Substitutions in a minibinder against a bacterial RelE/StbE family toxin

The target, a RelE/StbE family addiction module toxin, has the sequence MIYEVRYDELALKQLKKMDRATKELIISYIEKNLVGTENPRLKGKPLVRNLADLWRYRVENYRIIAEINGNEITIFILEVEHRSKIYKKS

The starting design, a helical minibinder of 85 residues, is NLLTSKEIEEFYEELKKIVYELELSEKQVYAVAEIVAKIRKNAKRRYKVLKKSLGGIDRERLEKEYFSYKRKYVRLMVELDDMLQ

Co-folded model of the target and the binder:
Amino acid sequence: MIYEVRYDELALKQLKKMDRATKELIISYIEKNLVGTENPRLKGKPLVRNLADLWRYRVENYRIIAEINGNEITIFILEVEHRSKIYKKS
Amino acid sequence: NLLTSKEIEEFYEELKKIVYELELSEKQVYAVAEIVAKIRKNAKRRYKVLKKSLGGIDRERLEKEYFSYKRKYVRLMVELDDMLQ
């Protein structure tokens, strides 16, 4: 079975704000590694071990947050954000 | 037992305060994540049950509400995961 990819509205807005080179890099990663994959968990890591049904992938200094739905055979791209944007915890 | 929308919103508001305002140990991060996951499961069950009996504008409101809860869930789990890095 091969997975399709769908984008959440927030992820699309985040990509739209990025410069073209960065956006193309992230989209290329998704199309090469996620679109049509038989194993969406081959790359990346689960969030909070197995307590969340969420997966994260890394592309240079960016992180992709996704939901993997085995029933619909779909990877939902929920967020794409720069790693340094986690500084709000201070 | 299904939570009301008010109860789900109150849980998420309290969880947001804990996650965004406190420094959590690794053990506490997992404990809070378990609670967030339970609220998520309840919200999903609530959606599935109510969706069967609602239509029109009431169903649209339910769906908007449910997607709002999903966004809060995602943000809380991302923040908790960041604390483990």
């Amino acid at each position: 079975m091969i997975y399709e990819v769908r984008y959440d509205e927030l992820a699309l807005k985040q990509l739209k704000k990025m410069d073209r080179a960065t956006k193309e890099l992230i989209i290329s990663y998704i199309e090469k590694n996620l679109v049509g994959t038989e194993n969406p968990r081959l790359k990346g890591k689960p969030l909070v071990r197995n307590l969340a049904d969420l997966w994260r992938y890394r592309v240079e200094n960016y992180r992709i947050i996704a939901e993997i739905n085995g029933n619909e055979i779909t990877i939902f791209i929920l967020e794409v954000e720069h790693r340094s944007k986690i500084y709000k915890k201070s | 037992n299904l939570l009301t929308s008010k109860e789900i919103e109150e849980f998420y508001e309290e969880l947001k305060k804990i996650v965004y305002e406190l420094e959590l140990s690794e053990k506490q991060v997992y404990a809070v994540a378990e609670i967030v996951a339970k609220i998520r499961k309840n919200a999903k069950r609530r959606y599935k049950v109510l969706k069967k009996s609602l239509g029109g504008i009431d169903r649209e409101r339910l769906e908007k509400e449910y997607f709002s809860y999903k966004r809060k869930y995602v943000r809380l789990m991302v923040e908790l995961d960041d604390m483990l890095q």

The site on the target combines a loop running through Leu47, Val48, Arg49, Leu51 and Ala52 with a neighbouring sheet. The strands offer hydrophobic side chains, including Leu54, Ile65, Phe76 and Leu78, among charged ones such as Arg56, Arg63, Glu67 and Glu79. The binder meets this surface with its second and third helices.

All structures and changes in binding described here are a computational model's assessment of predicted interfaces, and none is measured. Each variant is compared with its parent, the best design up to that point.

The first variant changes Lys70 to Trp in the binder's third helix, where the lysine forms a salt bridge with the target's Glu67. Predicted affinity is essentially unchanged, so the starting design remains the parent. The tryptophan lies against target Phe76 and Leu78, and several contacts shift elsewhere. New hydrophobic burial may roughly repay the lost ion pair.

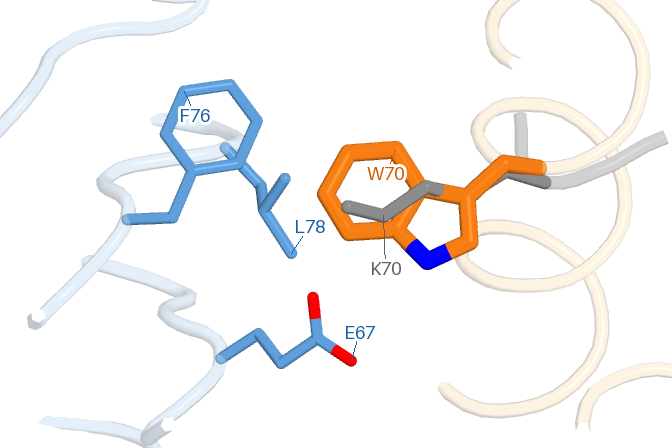
Lys70 to Trp near target Glu67, Phe76 and Leu78, with the old side chain in gray, the new one in orange and target residues in blue. Only one of the repeated predictions is pictured each time, with dashes for its possible hydrogen bonds; only those that persist from model to model count as bonds in the text.

Further along that helix, Asp82 to Ser removes a carboxylate that pairs with target Arg63. The variant scores level with the parent and is set aside. Serine touches target Tyr87 instead, which suggests that the salt bridge is replaceable.

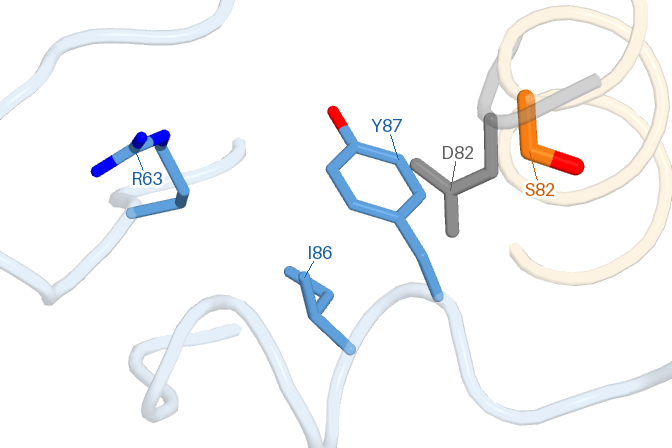
Asp82 to Ser, with target Arg63, Ile86 and Tyr87.

Gln85 to Arg alters the binder's C-terminal residue, which only grazes target Arg56. The modelled interface neither improves nor deteriorates, and glutamine stays. The substitution brings two positive charges together, but a flexible chain end may accommodate this. Binder Ala37, Arg40 and Phe67 also gain contacts while other residues lose them.

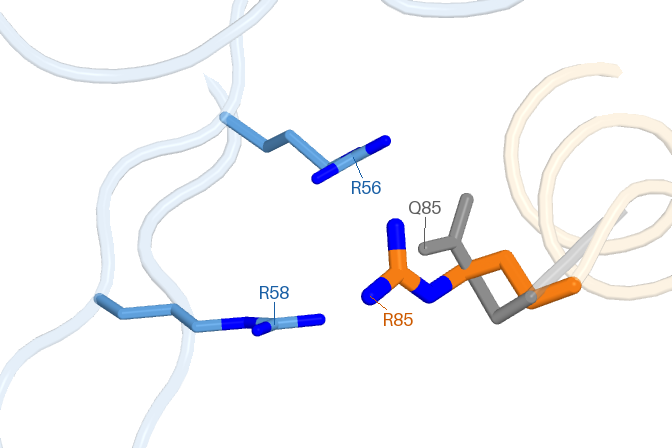
Gln85 to Arg, with target Arg56 and Arg58.

Glu63 to Lys reverses a charge at a third-helix position that has no persistent contact with the target. Predicted binding is about the same, and the parent is retained. The lysine also stays clear of the target, so its charge probably matters little there.

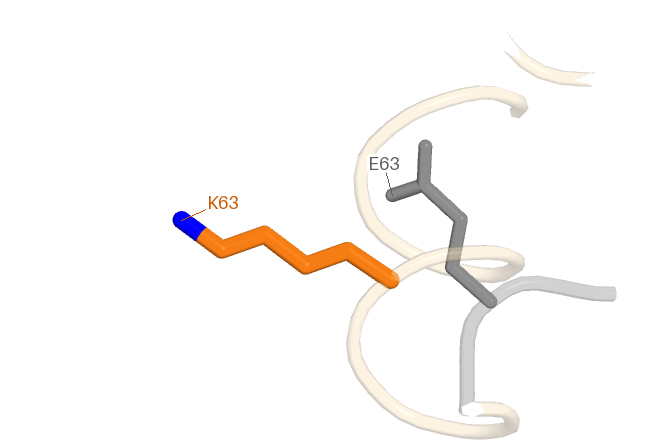
Glu63 to Lys, with no target residue near enough to be drawn.

Tyr73 to Arg replaces a third-helix residue that rests against target Leu54 and hydrogen bonds to Asp53, including its backbone. The variant scores far below the parent and is rejected. The model cannot place it on the target with confidence, so its contacts are unknown. A flexible, charged side chain may be a poor substitute for an aromatic ring beside leucine, or it may disturb the binder's own packing.

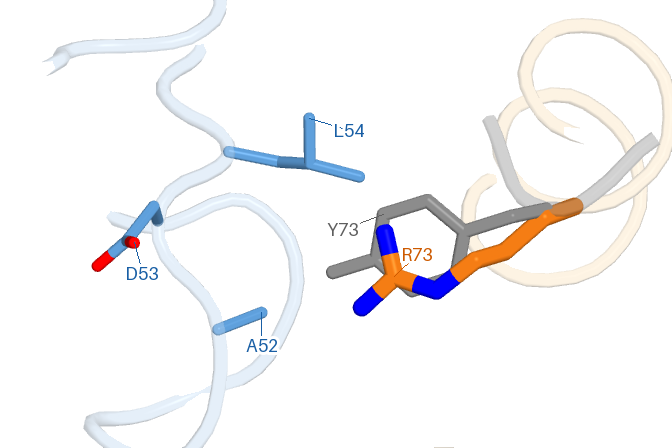
Tyr73 to Arg, with target Ala52, Asp53 and Leu54.

Arg75 to His shortens a third-helix side chain that forms a salt bridge with target Glu79. Predicted affinity is lower, and arginine is kept. Histidine, which is mostly uncharged at neutral pH, offers Glu79 only a hydrogen bond, and binder Tyr30 loses contact with target Leu51. Weaker electrostatic attraction is one possible cause.

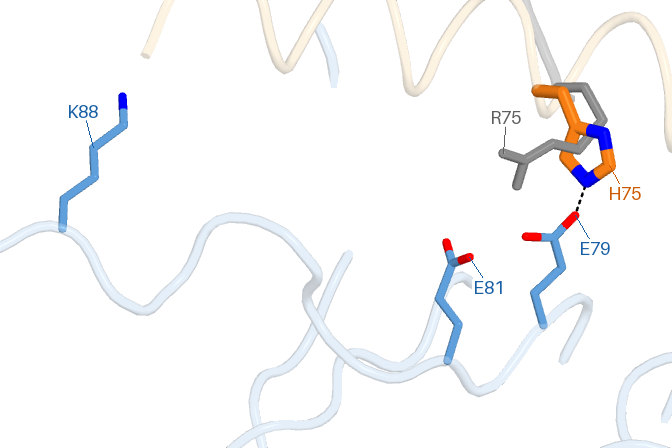
Arg75 to His, with target Glu79, Glu81 and Lys88.

Arg75 to Gln removes the same salt bridge with a neutral amide. This variant is about as good a predicted binder as the parent, which stays in place. Since glutamine makes only marginal contact with target Glu79, loss of charge alone cannot explain the histidine result. The rigid ring may fit less well than a flexible chain, and histidine is also less favorable in a helix.

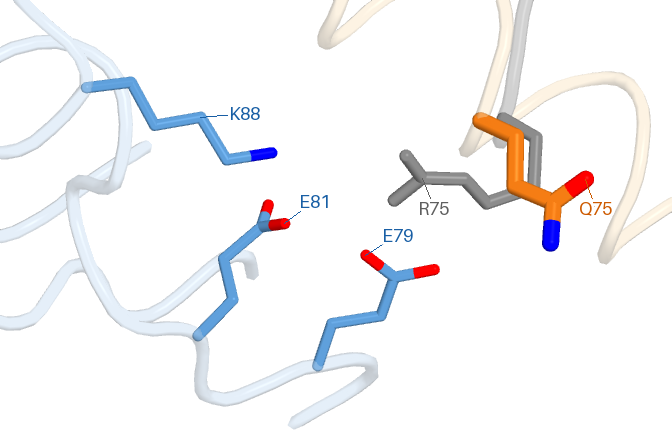
Arg75 to Gln, with target Glu79, Glu81 and Lys88.

Asp82 to Lys puts a positive charge in place of the binder's partner for target Arg63. The change is predicted to leave binding much as it is and is not adopted. Lysine just brushes target Ile86 and Tyr87, and its long chain can presumably keep its charge away from the arginine.

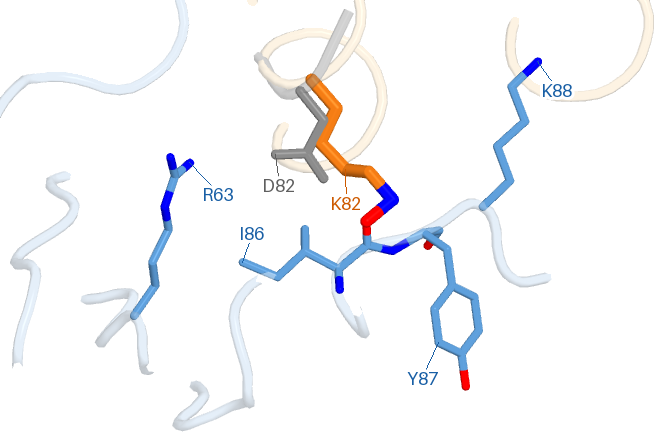
Asp82 to Lys, with target Arg63, Ile86, Tyr87 and Lys88.

In the second helix, Tyr30 to Trp enlarges the ring that covers target Val48, Arg49 and Leu51. The variant scores alongside the parent, so tyrosine remains. Tryptophan covers the same residues, while binder Met77 gains contact with Val48 and Leu84 loses it. Either aromatic side chain appears adequate for this loop.

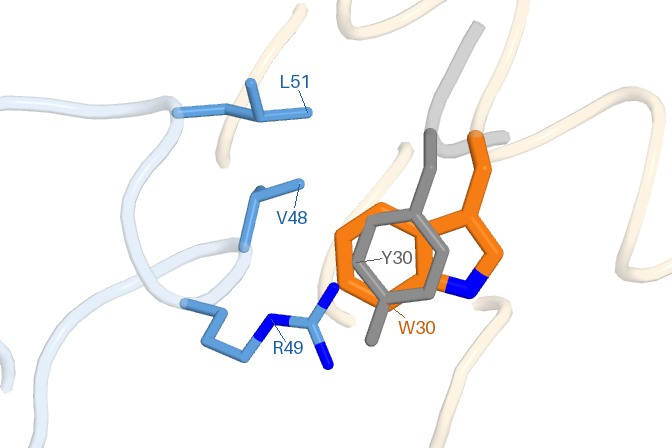
Tyr30 to Trp, with target Val48, Arg49 and Leu51.

Ile57 to Glu introduces a charge at the start of the third helix, where the isoleucine has no lasting contact with the target. The modelled interface improves, and this variant becomes the parent. Glutamate makes no steady contact either, and binder Tyr30 loses its contact with target Leu51, so the contacts do not explain the gain. An acidic residue near the N-terminal end of a helix often stabilizes it, which could apply here.

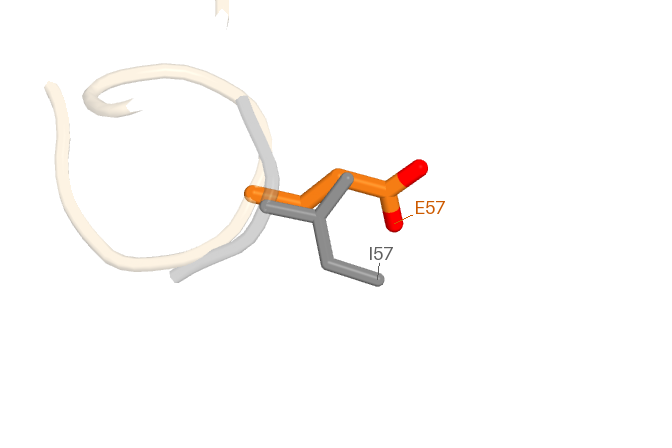
Ile57 to Glu, with no target residue within drawing range.

Ala33 to Lys lengthens a small second-helix residue that sits against target Val48. Predicted affinity is much lower, and the substitution is discarded. No reliable arrangement of the complex emerges, leaving the cause uncertain. Most plausibly, a space suited to a methyl group cannot take a long, charged side chain without pushing the helix off the loop.

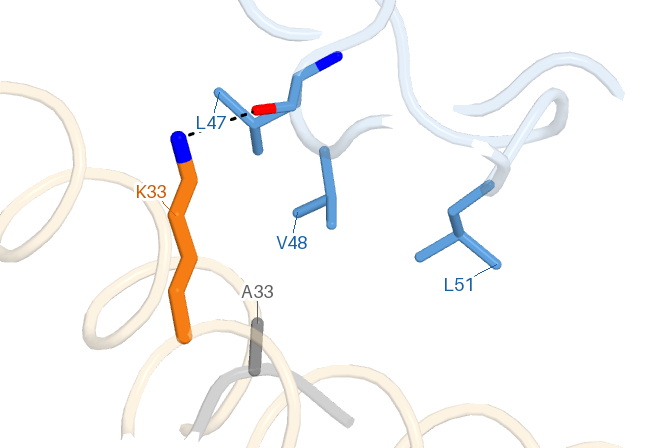
Ala33 to Lys, with target Leu47, Val48 and Leu51.

Lys51 to Ser changes a residue late in the second helix that does not regularly touch the target. The variant is a better predicted binder and becomes the parent, carrying Glu57 with it. Serine also stays off the target, but the interface rearranges. Binder Ala37 meets target Leu51, and binder Arg40 reaches Leu54 and hydrogen bonds to the backbone of Ala52, while Tyr73 gives up its contacts with Asp53 and Leu54.

A slightly different seating of the helices may be responsible, although similar shifts accompany Lys70 to Trp without benefit. The result also suggests that the outcome of Tyr73 to Arg reflects more than the loss of tyrosine's target contacts.

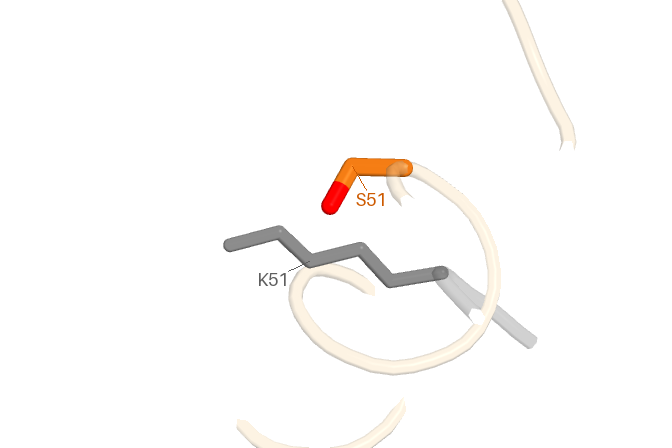
Lys51 to Ser, with no target residue close enough to show.

Ser25 to Thr adds a methyl group in the binder loop preceding the second helix, where serine has no stable target contact. The variant scores about the same as the parent and is not retained. Threonine likewise stays away from the target and preserves the hydroxyl, so little effect would be expected.

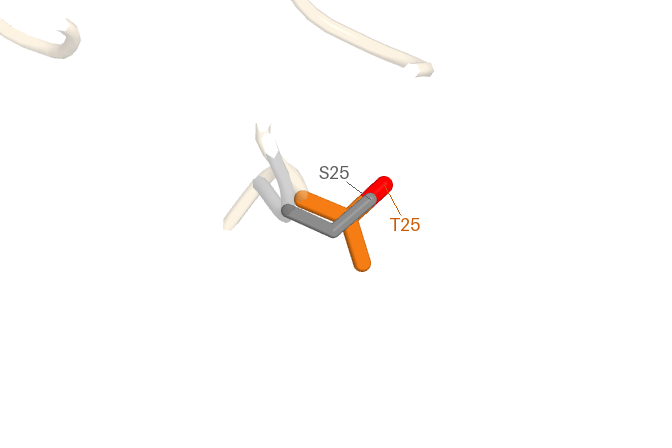
Ser25 to Thr, with no target residue in the immediate vicinity.

Asp82 to Ala trims the side chain that pairs with target Arg63 to a methyl group. The substitution is predicted to impair binding, and aspartate stays. Alanine has no steady target contact. Elsewhere, binder Arg40 loses its hold on Ala52 and Leu54 and Phe67 leaves target Phe76, while Tyr73 regains contacts and Arg71 pairs with target Glu79.

Because serine and lysine are tolerated at position 82, the missing salt bridge is an incomplete explanation. A polar side chain that still reaches the target may be enough, although those two variants have an earlier parent.

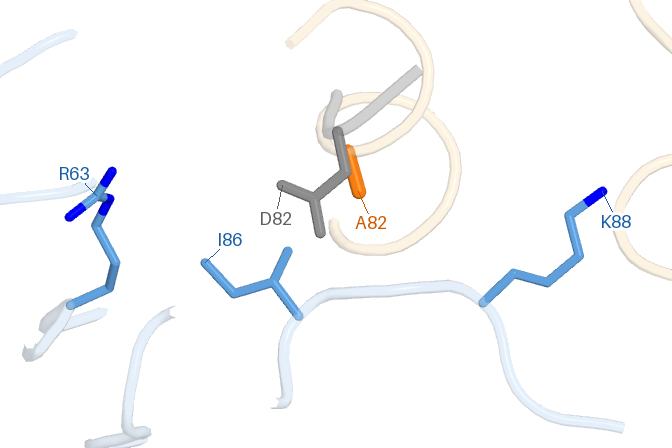
Asp82 to Ala, with target Arg63, Ile86 and Lys88.

Gln85 to Phe places an aromatic ring at the C-terminus, where glutamine lightly touches target Arg56. The modelled interface deteriorates, and the parent is kept. Phenylalanine's contact with Arg56 is just as slight, so the contacts offer little explanation. Given that arginine is tolerated, this apparently exposed position may simply prefer a polar residue.

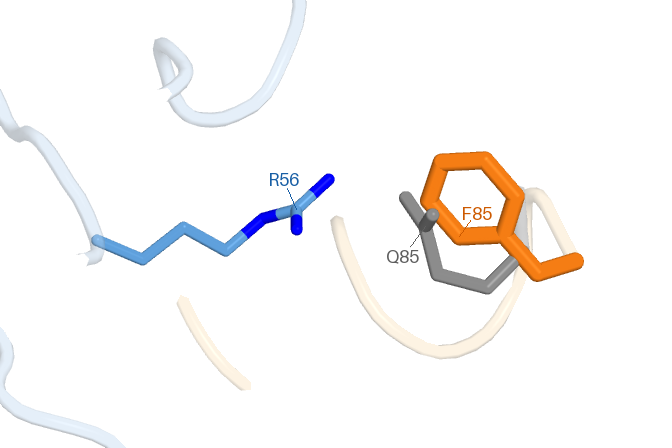
Gln85 to Phe, with target Arg56.

Leu84 to Ile moves the branch point of a third-helix side chain that lies against target Val48. Predicted affinity holds steady, and leucine is retained. Isoleucine makes the same contact, consistent with a need for hydrophobic surface more than for an exact shape.

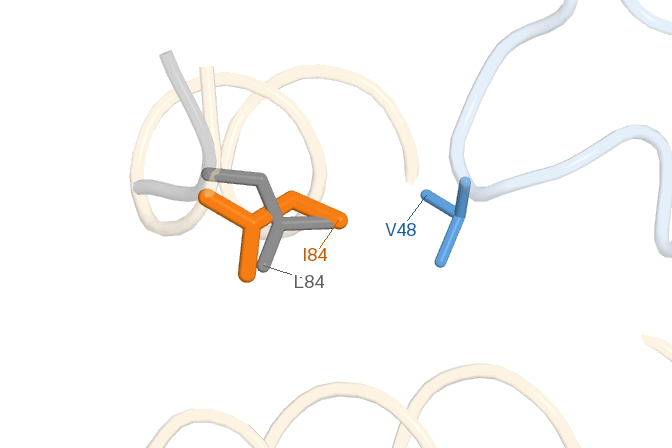
Leu84 to Ile, with target Val48.

Arg71 to Glu reverses the charge of a third-helix residue that forms a salt bridge with target Asp8. The variant scores below the parent and is dropped. Glutamate lies against target Leu10, while binder Lys70 takes over the pairing with Asp8, and both Lys70 and Phe67 lose contact with target Phe76. An acid probably sits poorly beside the target's Asp8 and Glu9, and the rearrangement seems to cost hydrophobic packing as well.

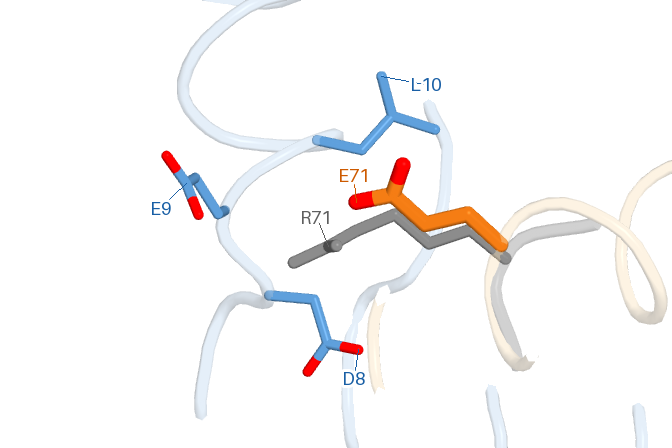
Arg71 to Glu, with target Asp8, Glu9 and Leu10.

Arg40 to Met, in the second helix, replaces a residue that hydrogen bonds to the backbone of target Ala52, lies against Leu54 and forms a salt bridge with Glu67. Predicted affinity is higher, and the substitution is carried forward. Methionine simply rests against Ala52. The polar contacts of arginine may not repay the cost of stripping water from its charge, a cost that methionine avoids, and Glu67 still has a partner in binder Lys70.

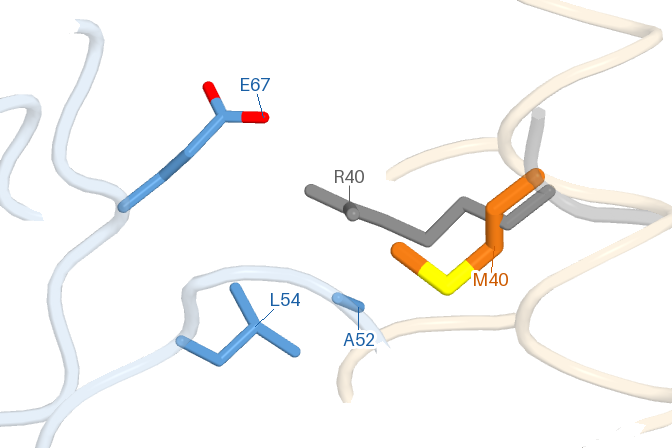
Arg40 to Met, with target Ala52, Leu54 and Glu67.

The best design overall combines Ile57 to Glu, Lys51 to Ser and Arg40 to Met. It is a far better predicted binder than the starting design, and its interface is modelled with confidence. Its sequence is NLLTSKEIEEFYEELKKIVYELELSEKQVYAVAEIVAKIMKNAKRRYKVLSKSLGGEDRERLEKEYFSYKRKYVRLMVELDDMLQ

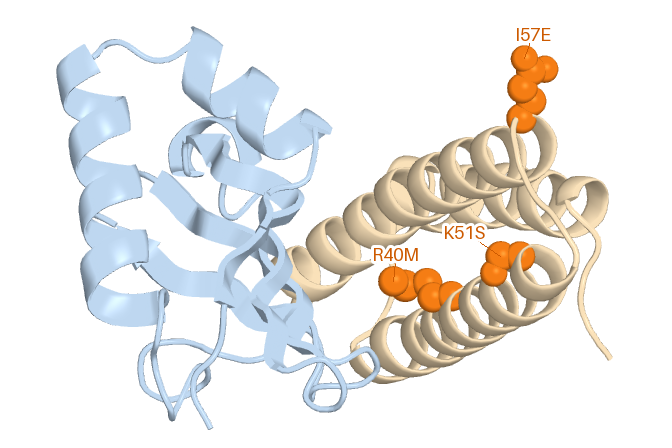
The whole final complex, with the target in pale blue, the binder in pale orange and the side chains that differ from the start as orange spheres.

Taken together, the predictions favor a binder that covers the target's loop with closely fitting nonpolar side chains. Target Val48 is surrounded by an aromatic residue at binder position 30, a small one at 33, and aliphatic ones at 77 and 84, while Ala37 and Met40 continue the cover over Leu51 and Ala52. On the sheet, binder Phe67, Val74 and Val78 meet Phe76, Leu54, Leu78 and Ile65. Binder Asp81 pairs with Arg56 and hydrogen bonds to the backbone of Val48. These last four binder positions are never varied, so their importance is inferred from contacts alone.

Around this core, the predictions favor a positive charge at binder position 71, facing target Asp8 and Glu9, and polar residues at 82 and 85. The salt bridges at 70, 75 and 82 appear replaceable, though only by some side chains. Above all, the model disfavors lysine at 33 and arginine at 73, followed by glutamate at 71, histidine at 75, alanine at 82 and phenylalanine at 85. It also rewards Ser51 and Glu57, so positions that make no steady contact with the target deserve attention alongside those that do.